Side-chain requirements of a minibinder against Helicobacter ribosome-binding factor A

A surface that mixes charged groups, nonpolar side chains and exposed backbone poses a difficult chemical problem, because a binder must cover the greasy parts without leaving the polar ones unpartnered. The site studied here, on ribosome-binding factor A from Helicobacter, was of this kind. It comprised an N-terminal helix bearing both charges, a lysine-rich loop, and the end of another helix running into an aromatic loop.

Target sequence: MNAHKERLESNLLELLQEALASLNDSELNSLSVTKVECSKGKHHAYVFVLSSDHKILSKLKKAEGLIRQFVLQASGWFKCPKLSFVSDNSLEKQLRLDAIFNEIAKGKDND

The starting binder was a three-helix protein of 64 residues: SAYREALIKEIQDAKRAHFERAERNSRVTPLALRRMEALFEEAVELVRQGKVEEAEEFRDWALN

Folding the sequences together gives this model.
Amino acid sequence: MNAHKERLESNLLELLQEALASLNDSELNSLSVTKVECSKGKHHAYVFVLSSDHKILSKLKKAEGLIRQFVLQASGWFKCPKLSFVSDNSLEKQLRLDAIFNEIAKGKDND
Amino acid sequence: SAYREALIKEIQDAKRAHFERAERNSRVTPLALRRMEALFEEAVELVRQGKVEEAEEFRDWALN
């Protein structure tokens, strides 16, 4: 929909990956950022990470200030959106949806 | 149009402000400058293509 917004999100993703890699925490510095979704006003962004561990997500929330500071200093931007770290469970959701569709298809075939 | 020309000027003024500040910040890398230039150049092109709402959203972000 908005190619310019997608470019900004891609740039932020790369900066966030660099920011995480710069942390002195071995549980955080190896995380993969898979997606960034900015709000329309770009005051807030969802940051999707490859971890479903609630402890890791809590540590990321506590480190938000350091992560945002890195982004501001490395990007030259005047502001960085507030960050909400969420688990990227898209593969798990797709597998669950596939299983549900297979069950529905079996029921339909028995009709 | 005069409105589109004014919007381009606002975007270009915001670009100048960002680069002037970046010149004083040794942590801003050449790659970051290229990314920033691309965003501003694309926004100007959006105005020229008539995609004014998208360009205004970027202007608002850049100025706020």

All structures and binding changes described here were computational predictions, not experimental observations. Each mutant of the binder was made from, and compared with, the best design up to that point, termed the baseline.

Engineered into the starting design, R27L loosened predicted binding. R27, in the loop after the binder's first helix, had lain against target Q73 and hydrogen-bonded to it. Leucine has no polar group to continue that bond, which may explain the decline, although the mutant could not be placed reliably on the target.

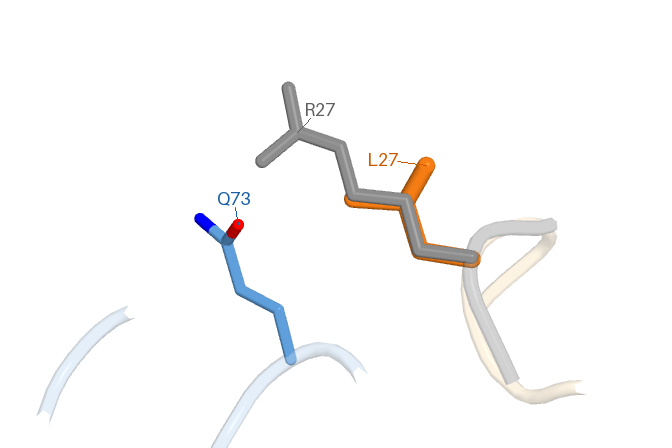
R27L beside target Q73, with the old side chain in gray, the new one in orange and target residues in blue. Throughout, dashed lines are the polar contacts of just the one model drawn; the description keeps to bonds found in a majority of the models.

For E54D, the predicted direction of binding was steeply downward. E54, in the binder's third helix, had rested against target N2, and the mutant had no dependable bound structure. Aspartate keeps the charge but is one methylene shorter and less favorable in helices, so reach or helix stability may have mattered.

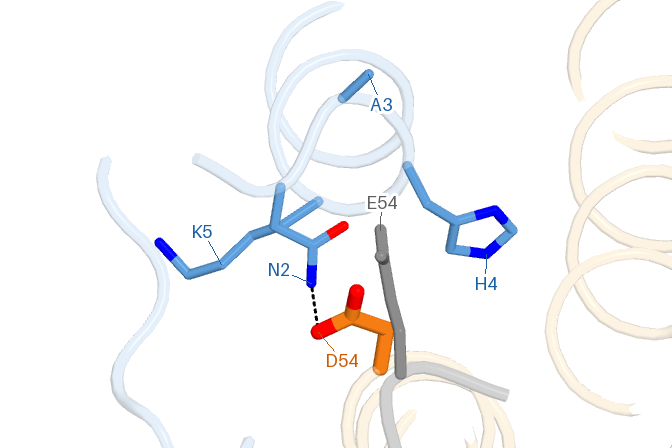
E54D with target N2, A3, H4 and K5.

R27Q/T29F was expected to raise affinity for the target. In the binder's loop, T29 had only grazed target A74, whereas F29 lay against target E18, F70 and A74 and formed a backbone-to-backbone hydrogen bond with A74. Q27 gave up the arginine's bond to target Q73 and merely brushed Q73 and A74. Nearby, binder H18 and R21 gained hydrogen bonds to the backbone of target G76, while binder A17 and H18 left target F78 and binder N25 lost its bond to the Q73 backbone. Burial of the aromatic ring was a plausible source of the gain, but neither substitution was tested alone. The pair was carried forward as the new baseline.

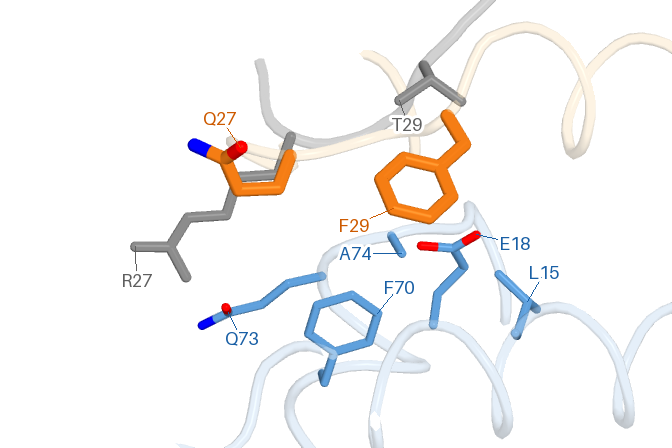
R27Q/T29F with target L15, E18, F70, Q73 and A74.

With H18A, predicted binding weakened greatly, and no bound arrangement could be trusted. From the binder's first helix, H18 had packed against target G76 and W77 and hydrogen-bonded to the G76 backbone. Glycine leaves the main chain accessible to a flat, polar ring, and a methyl group could probably replace neither the shape nor the polarity of histidine.

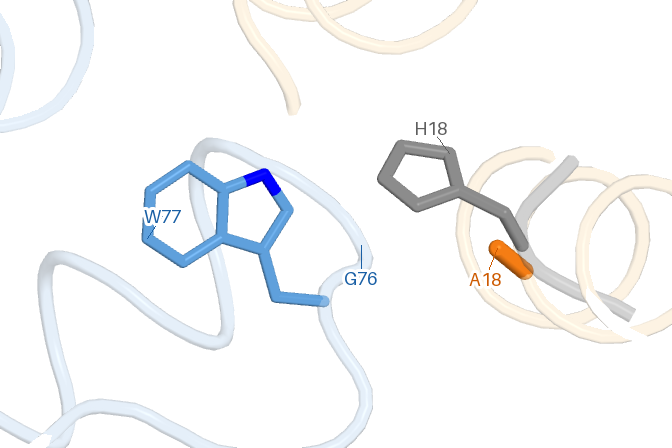
H18A with target G76 and W77.

E54K on the binder sent predicted binding far below the baseline. The glutamate had contacted target N2, whereas the lysine mutant had no well-defined position on the target. A positive charge may have been unwelcome near the target's N-terminus and K5, but the earlier aspartate result suggested that charge was not the only requirement.

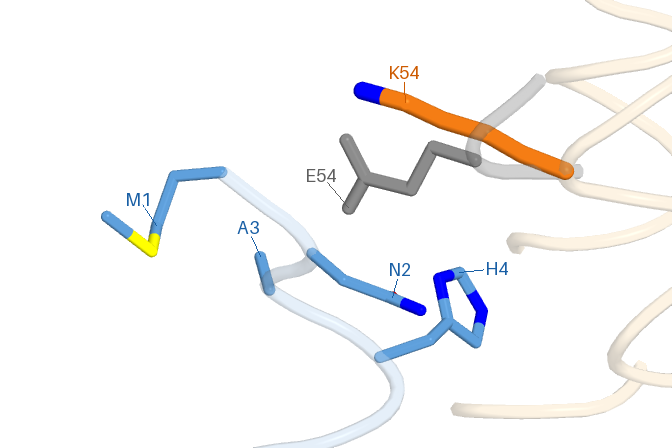
E54K with target M1, N2, A3 and H4.

Introduced into the baseline, D60S markedly loosened modelled binding. Both the aspartate and the serine, in the binder's third helix, made only glancing contact with target G41. Elsewhere, binder R21 stopped packing against target G76 and W77, and the hydrogen bond from binder N25 moved from the backbone of target L72 to that of Q73. The local contacts did not explain so large an effect, though a negative charge may have been useful near the target's lysine-rich loop.

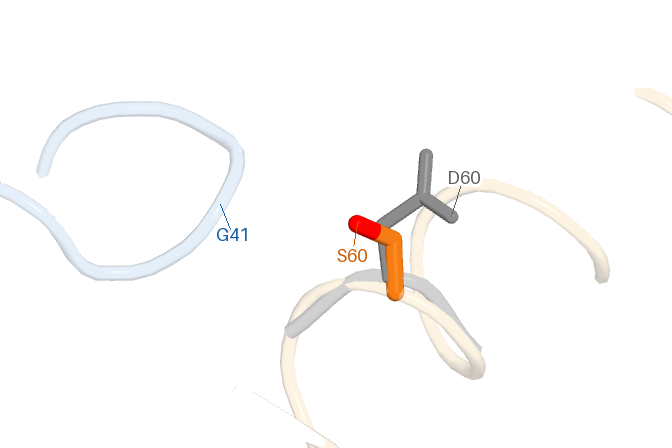
D60S beside target G41.

For E42R, computed binding moved sharply downward. E42, in the binder's second helix, had formed a salt bridge with target R7. The substitution replaced that complementary pair with like charges, and repulsion was a likely reason that no credible complex emerged.

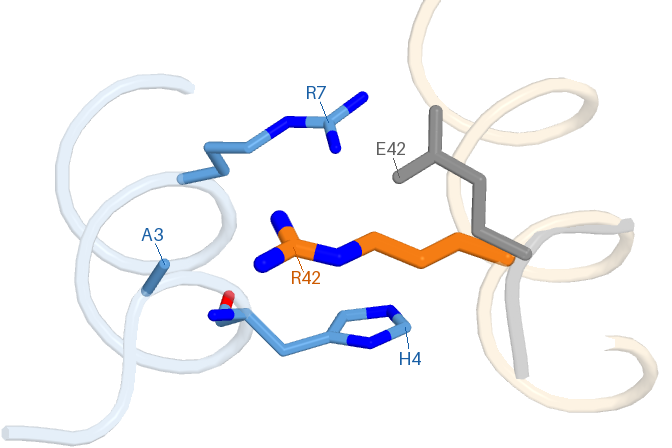
E42R with target A3, H4 and R7, the mutant laid onto the earlier design's pose.

H18L/L39N was expected to lower affinity substantially, and its placement was uncertain. Leucine at binder position 18 removed the ring that had met target G76 and W77. L39, in the second helix, had packed against target H4, R7 and L8, with a backbone hydrogen bond to H4, and asparagine put a polar amide in place of that nonpolar cover. Either change could have been damaging, and their effects could not be separated.

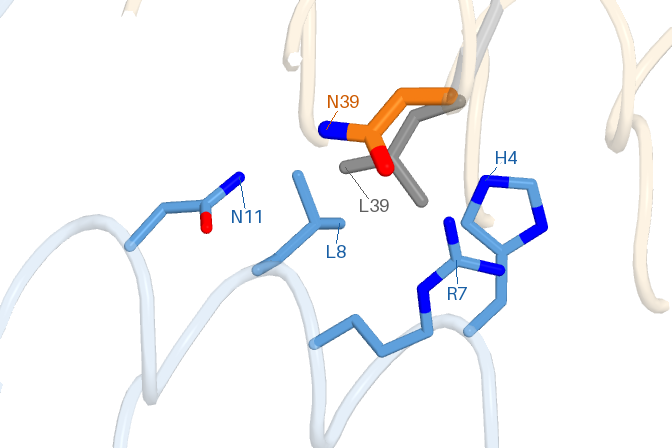
L39N with target H4, R7, L8 and N11, the mutant laid onto the earlier design's pose.

With R35E/E54F, modelled binding weakened severely, leaving no reliable structure to inspect. R35, in the binder's second helix, had packed against target N11, and glutamate there would have brought a negative charge near target E14. Phenylalanine at position 54 replaced the carboxylate beside target N2 with a bulky ring. Both seemed poor matches to polar surroundings, but neither was isolated.

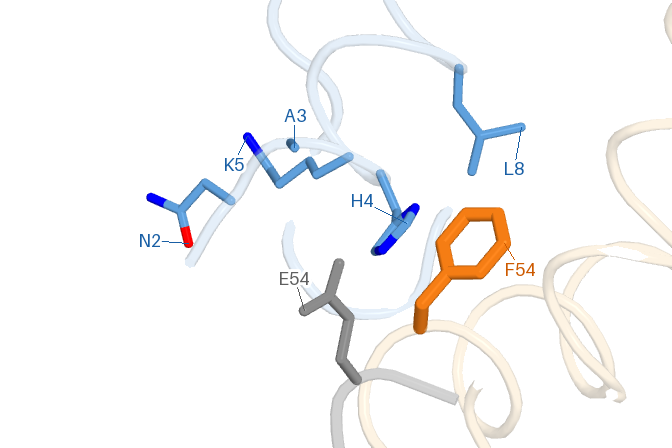
E54F with target N2, A3, H4, K5 and L8.

Q12E on the binder moved predicted binding above the baseline. Neither residue at this first-helix position had a persistent contact with the target, and the differences appeared elsewhere. Binder V28 gained packing against target G76, binder M36 met target W77, and binder E42 hydrogen-bonded to target H4. Meanwhile, binder H18 lost its bond to the G76 backbone and binder R21 its packing against G76 and W77. The benefit was presumably indirect, perhaps through helix stability or overall charge. Q12E joined R27Q/T29F in the baseline.

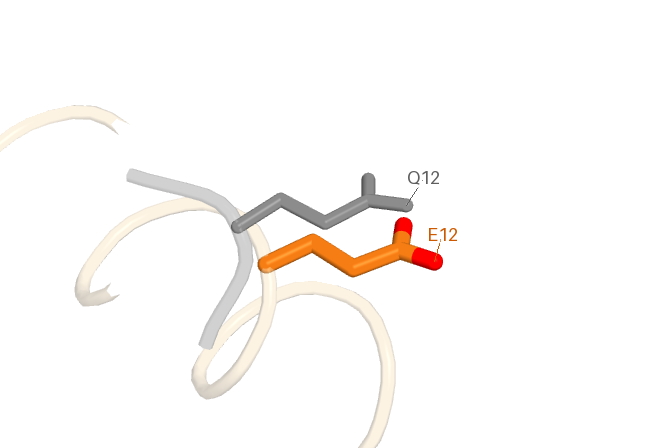
Q12E, with no target residue close enough to be drawn.

Engineered into this baseline, L63D essentially preserved predicted binding. Neither leucine nor aspartate at the end of the binder's third helix engaged the target steadily, which probably explained why so large a chemical change was tolerated. It offered no clear advantage and was not retained.

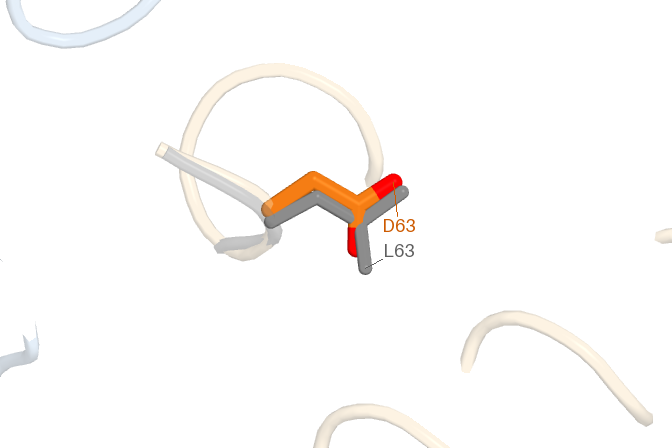
L63D, with no target residue near enough to be shown.

For R35K/A62N, the computed trend in binding was strongly downward. Binder R35 had packed against target N11 and formed a salt bridge with E14, but lysine kept no steady contact despite its charge. In the third helix, A62 had grazed target K42, and asparagine also brushed target H4 and R7. The binder shifted on the target, with its H18, R21 and F29 rearranging their contacts and its V28 leaving target G76. The loss of arginine's longer reach and the added bulk at position 62 could each have contributed.

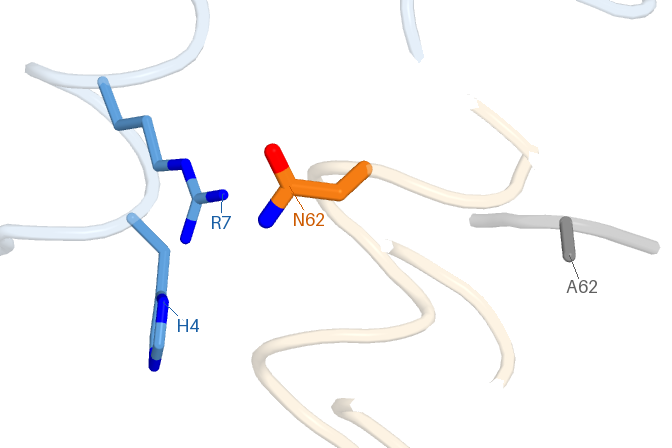
A62N with target H4 and R7, the old binder laid onto the new pose.

E42Y was expected to reduce affinity greatly. Binder E42 now both hydrogen-bonded to target H4 and paired with target R7, and the tyrosine mutant could not be positioned with confidence. Because tyrosine is neutral, the result suggested that losing the carboxylate, or adding bulk, was harmful even without charge repulsion.

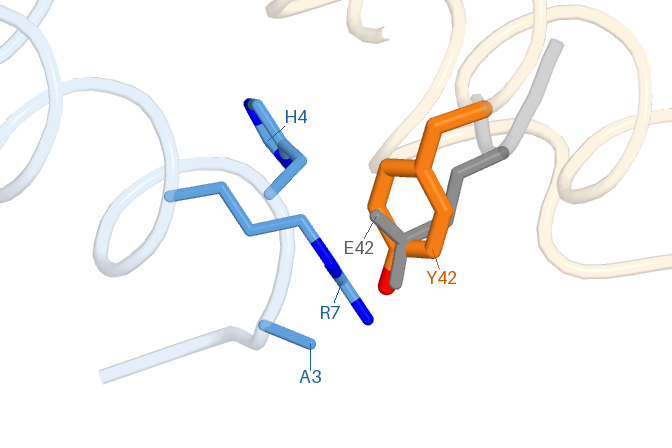
E42Y with target A3, H4 and R7.

With E42K, predicted binding again fell steeply, and the bound geometry was unresolved. Lysine could not reproduce the glutamate's pairing with target R7 and was a poor replacement as a partner for target H4. The loss of the negative charge, shared with the arginine and tyrosine mutants, was the simplest common explanation.

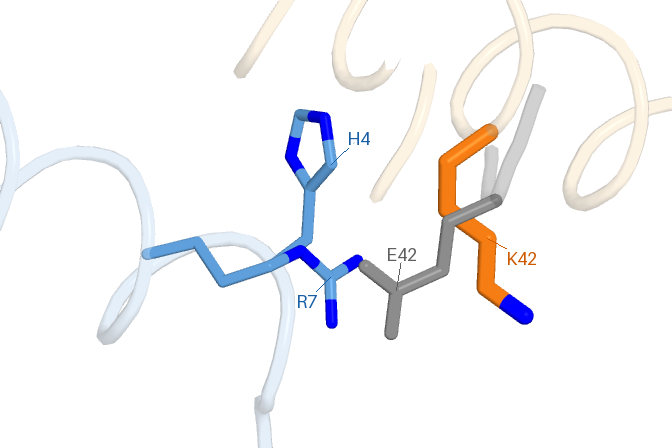
E42K with target H4 and R7.

L46K/N64K on the binder left computed binding well below the baseline, with no trustworthy complex. L46, in the second helix, had packed against target H4. The binder's C-terminal N64 had lain against target G41 and K42 and hydrogen-bonded to the G41 backbone. Both lysines added positive charge opposite an already basic surface, although the share of each in the loss was unknown.

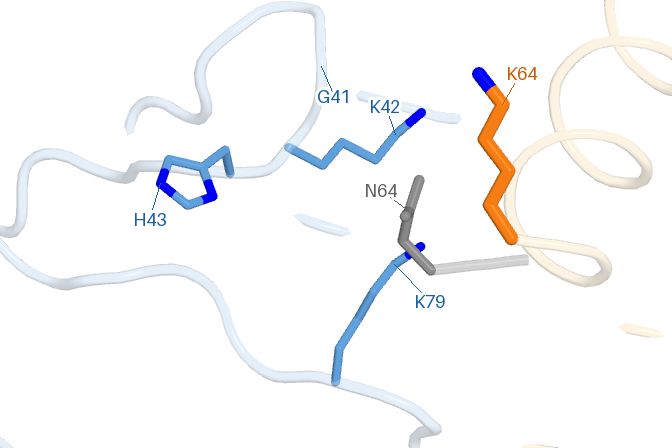
N64K with target G41, K42, H43 and K79.

Built into the baseline, R35N considerably loosened predicted binding. Asparagine still packed against target N11 and even hydrogen-bonded to it, but the salt bridge to target E14 was gone. Binder E57 also switched its salt bridge from target K5 to K40, and binder V28 and N64 lost packing against target G76 and G41, respectively. A short, neutral amide apparently could not stand in for a long, charged side chain reaching E14, a reading consistent with the earlier paired substitutions at this position.

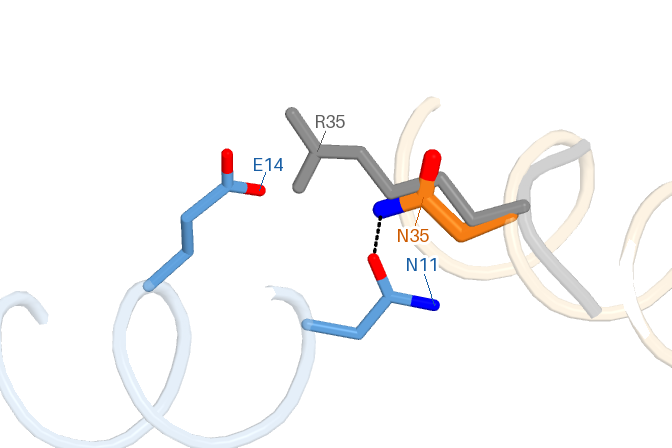
R35N with target N11 and E14.

For Q27Y, modelled binding went sharply downward. Glutamine had only skimmed target Q73 and A74, whereas tyrosine packed against target F70. Binder H18, R21 and N25 gained contacts around target G76 and L72, but the packing of binder V28, M36 and E54 against target G76, W77 and N2, respectively, was lost. The ring may have disturbed the wider fit, since F70 was already a partner of binder F29.

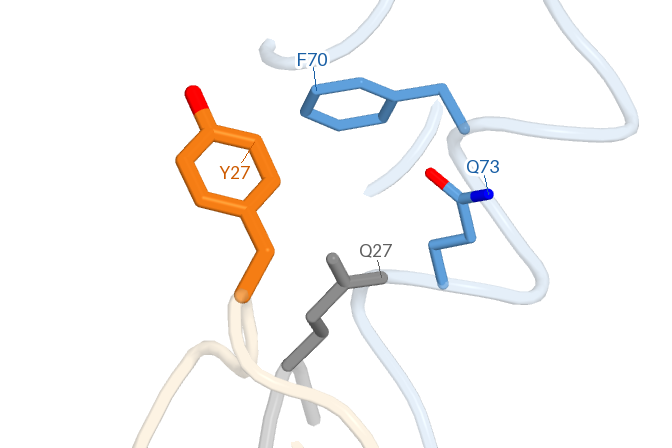
Q27Y with target F70 and Q73.

H18N/E42G was expected to cost a great deal of affinity, and it gave no convincing bound structure. Asparagine replaced the binder ring that had rested on target G76. Glycine removed the side chain that had engaged target H4 and R7, and may also have destabilized the second helix. Substitutions at each position had been costly alone, so the loss could not be assigned to either.

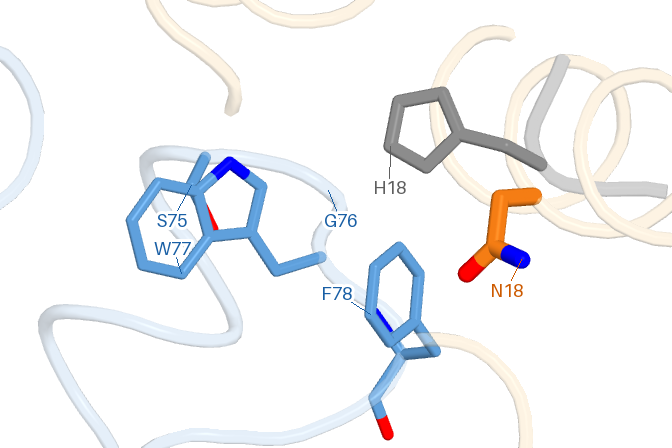
H18N with target S75, G76, W77 and F78.

The best design overall was Q12E/R27Q/T29F, which had a confidently modelled interface and was predicted to bind far better than the starting design.

Its sequence was: SAYREALIKEIEDAKRAHFERAERNSQVFPLALRRMEALFEEAVELVRQGKVEEAEEFRDWALN

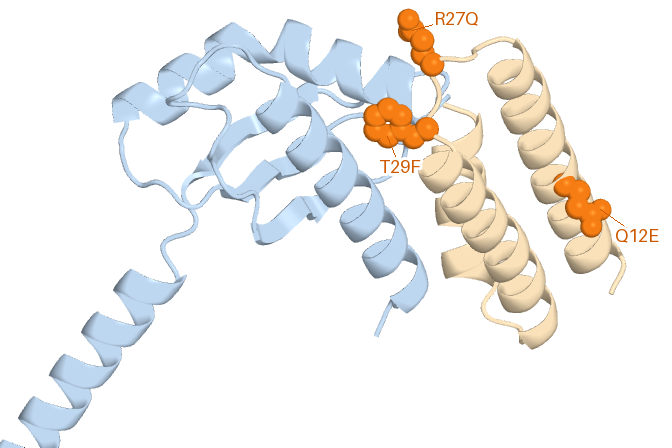
The whole final complex, with the target in pale blue, the binder in pale orange and the side chains that differ from the start as orange spheres.

Taken together, the predictions favored a binder that answered the charges of the target's N-terminal helix, with glutamate at position 42 for target H4 and R7, arginine at 35 for target N11 and E14, and glutamate at 54 beside target N2. At the aromatic end of the site they favored histidine at 18 against target G76 and, as introduced together with Q27, phenylalanine at 29 against target E18, F70 and A74. Aspartate at 60 and glutamate at 12 were preferred for reasons the contacts left unclear, while position 63 tolerated an acid.

The modelled interface also relied on nonpolar cover from binder L39, L46, F58 and W61 around target H4 and L8, and from binder V28 and M36 at the target's G76–W77 loop. Binder R21, E57 and N64 supplied polar links to target G76, K5 and G41, respectively. None of these positions was varied alone, so their requirements were less certain. The predictions argued against new positive charge opposite the target's basic patches, shortened side chains at 18, 35 and 54, and leucine or tyrosine in place of a flexible polar residue at 27.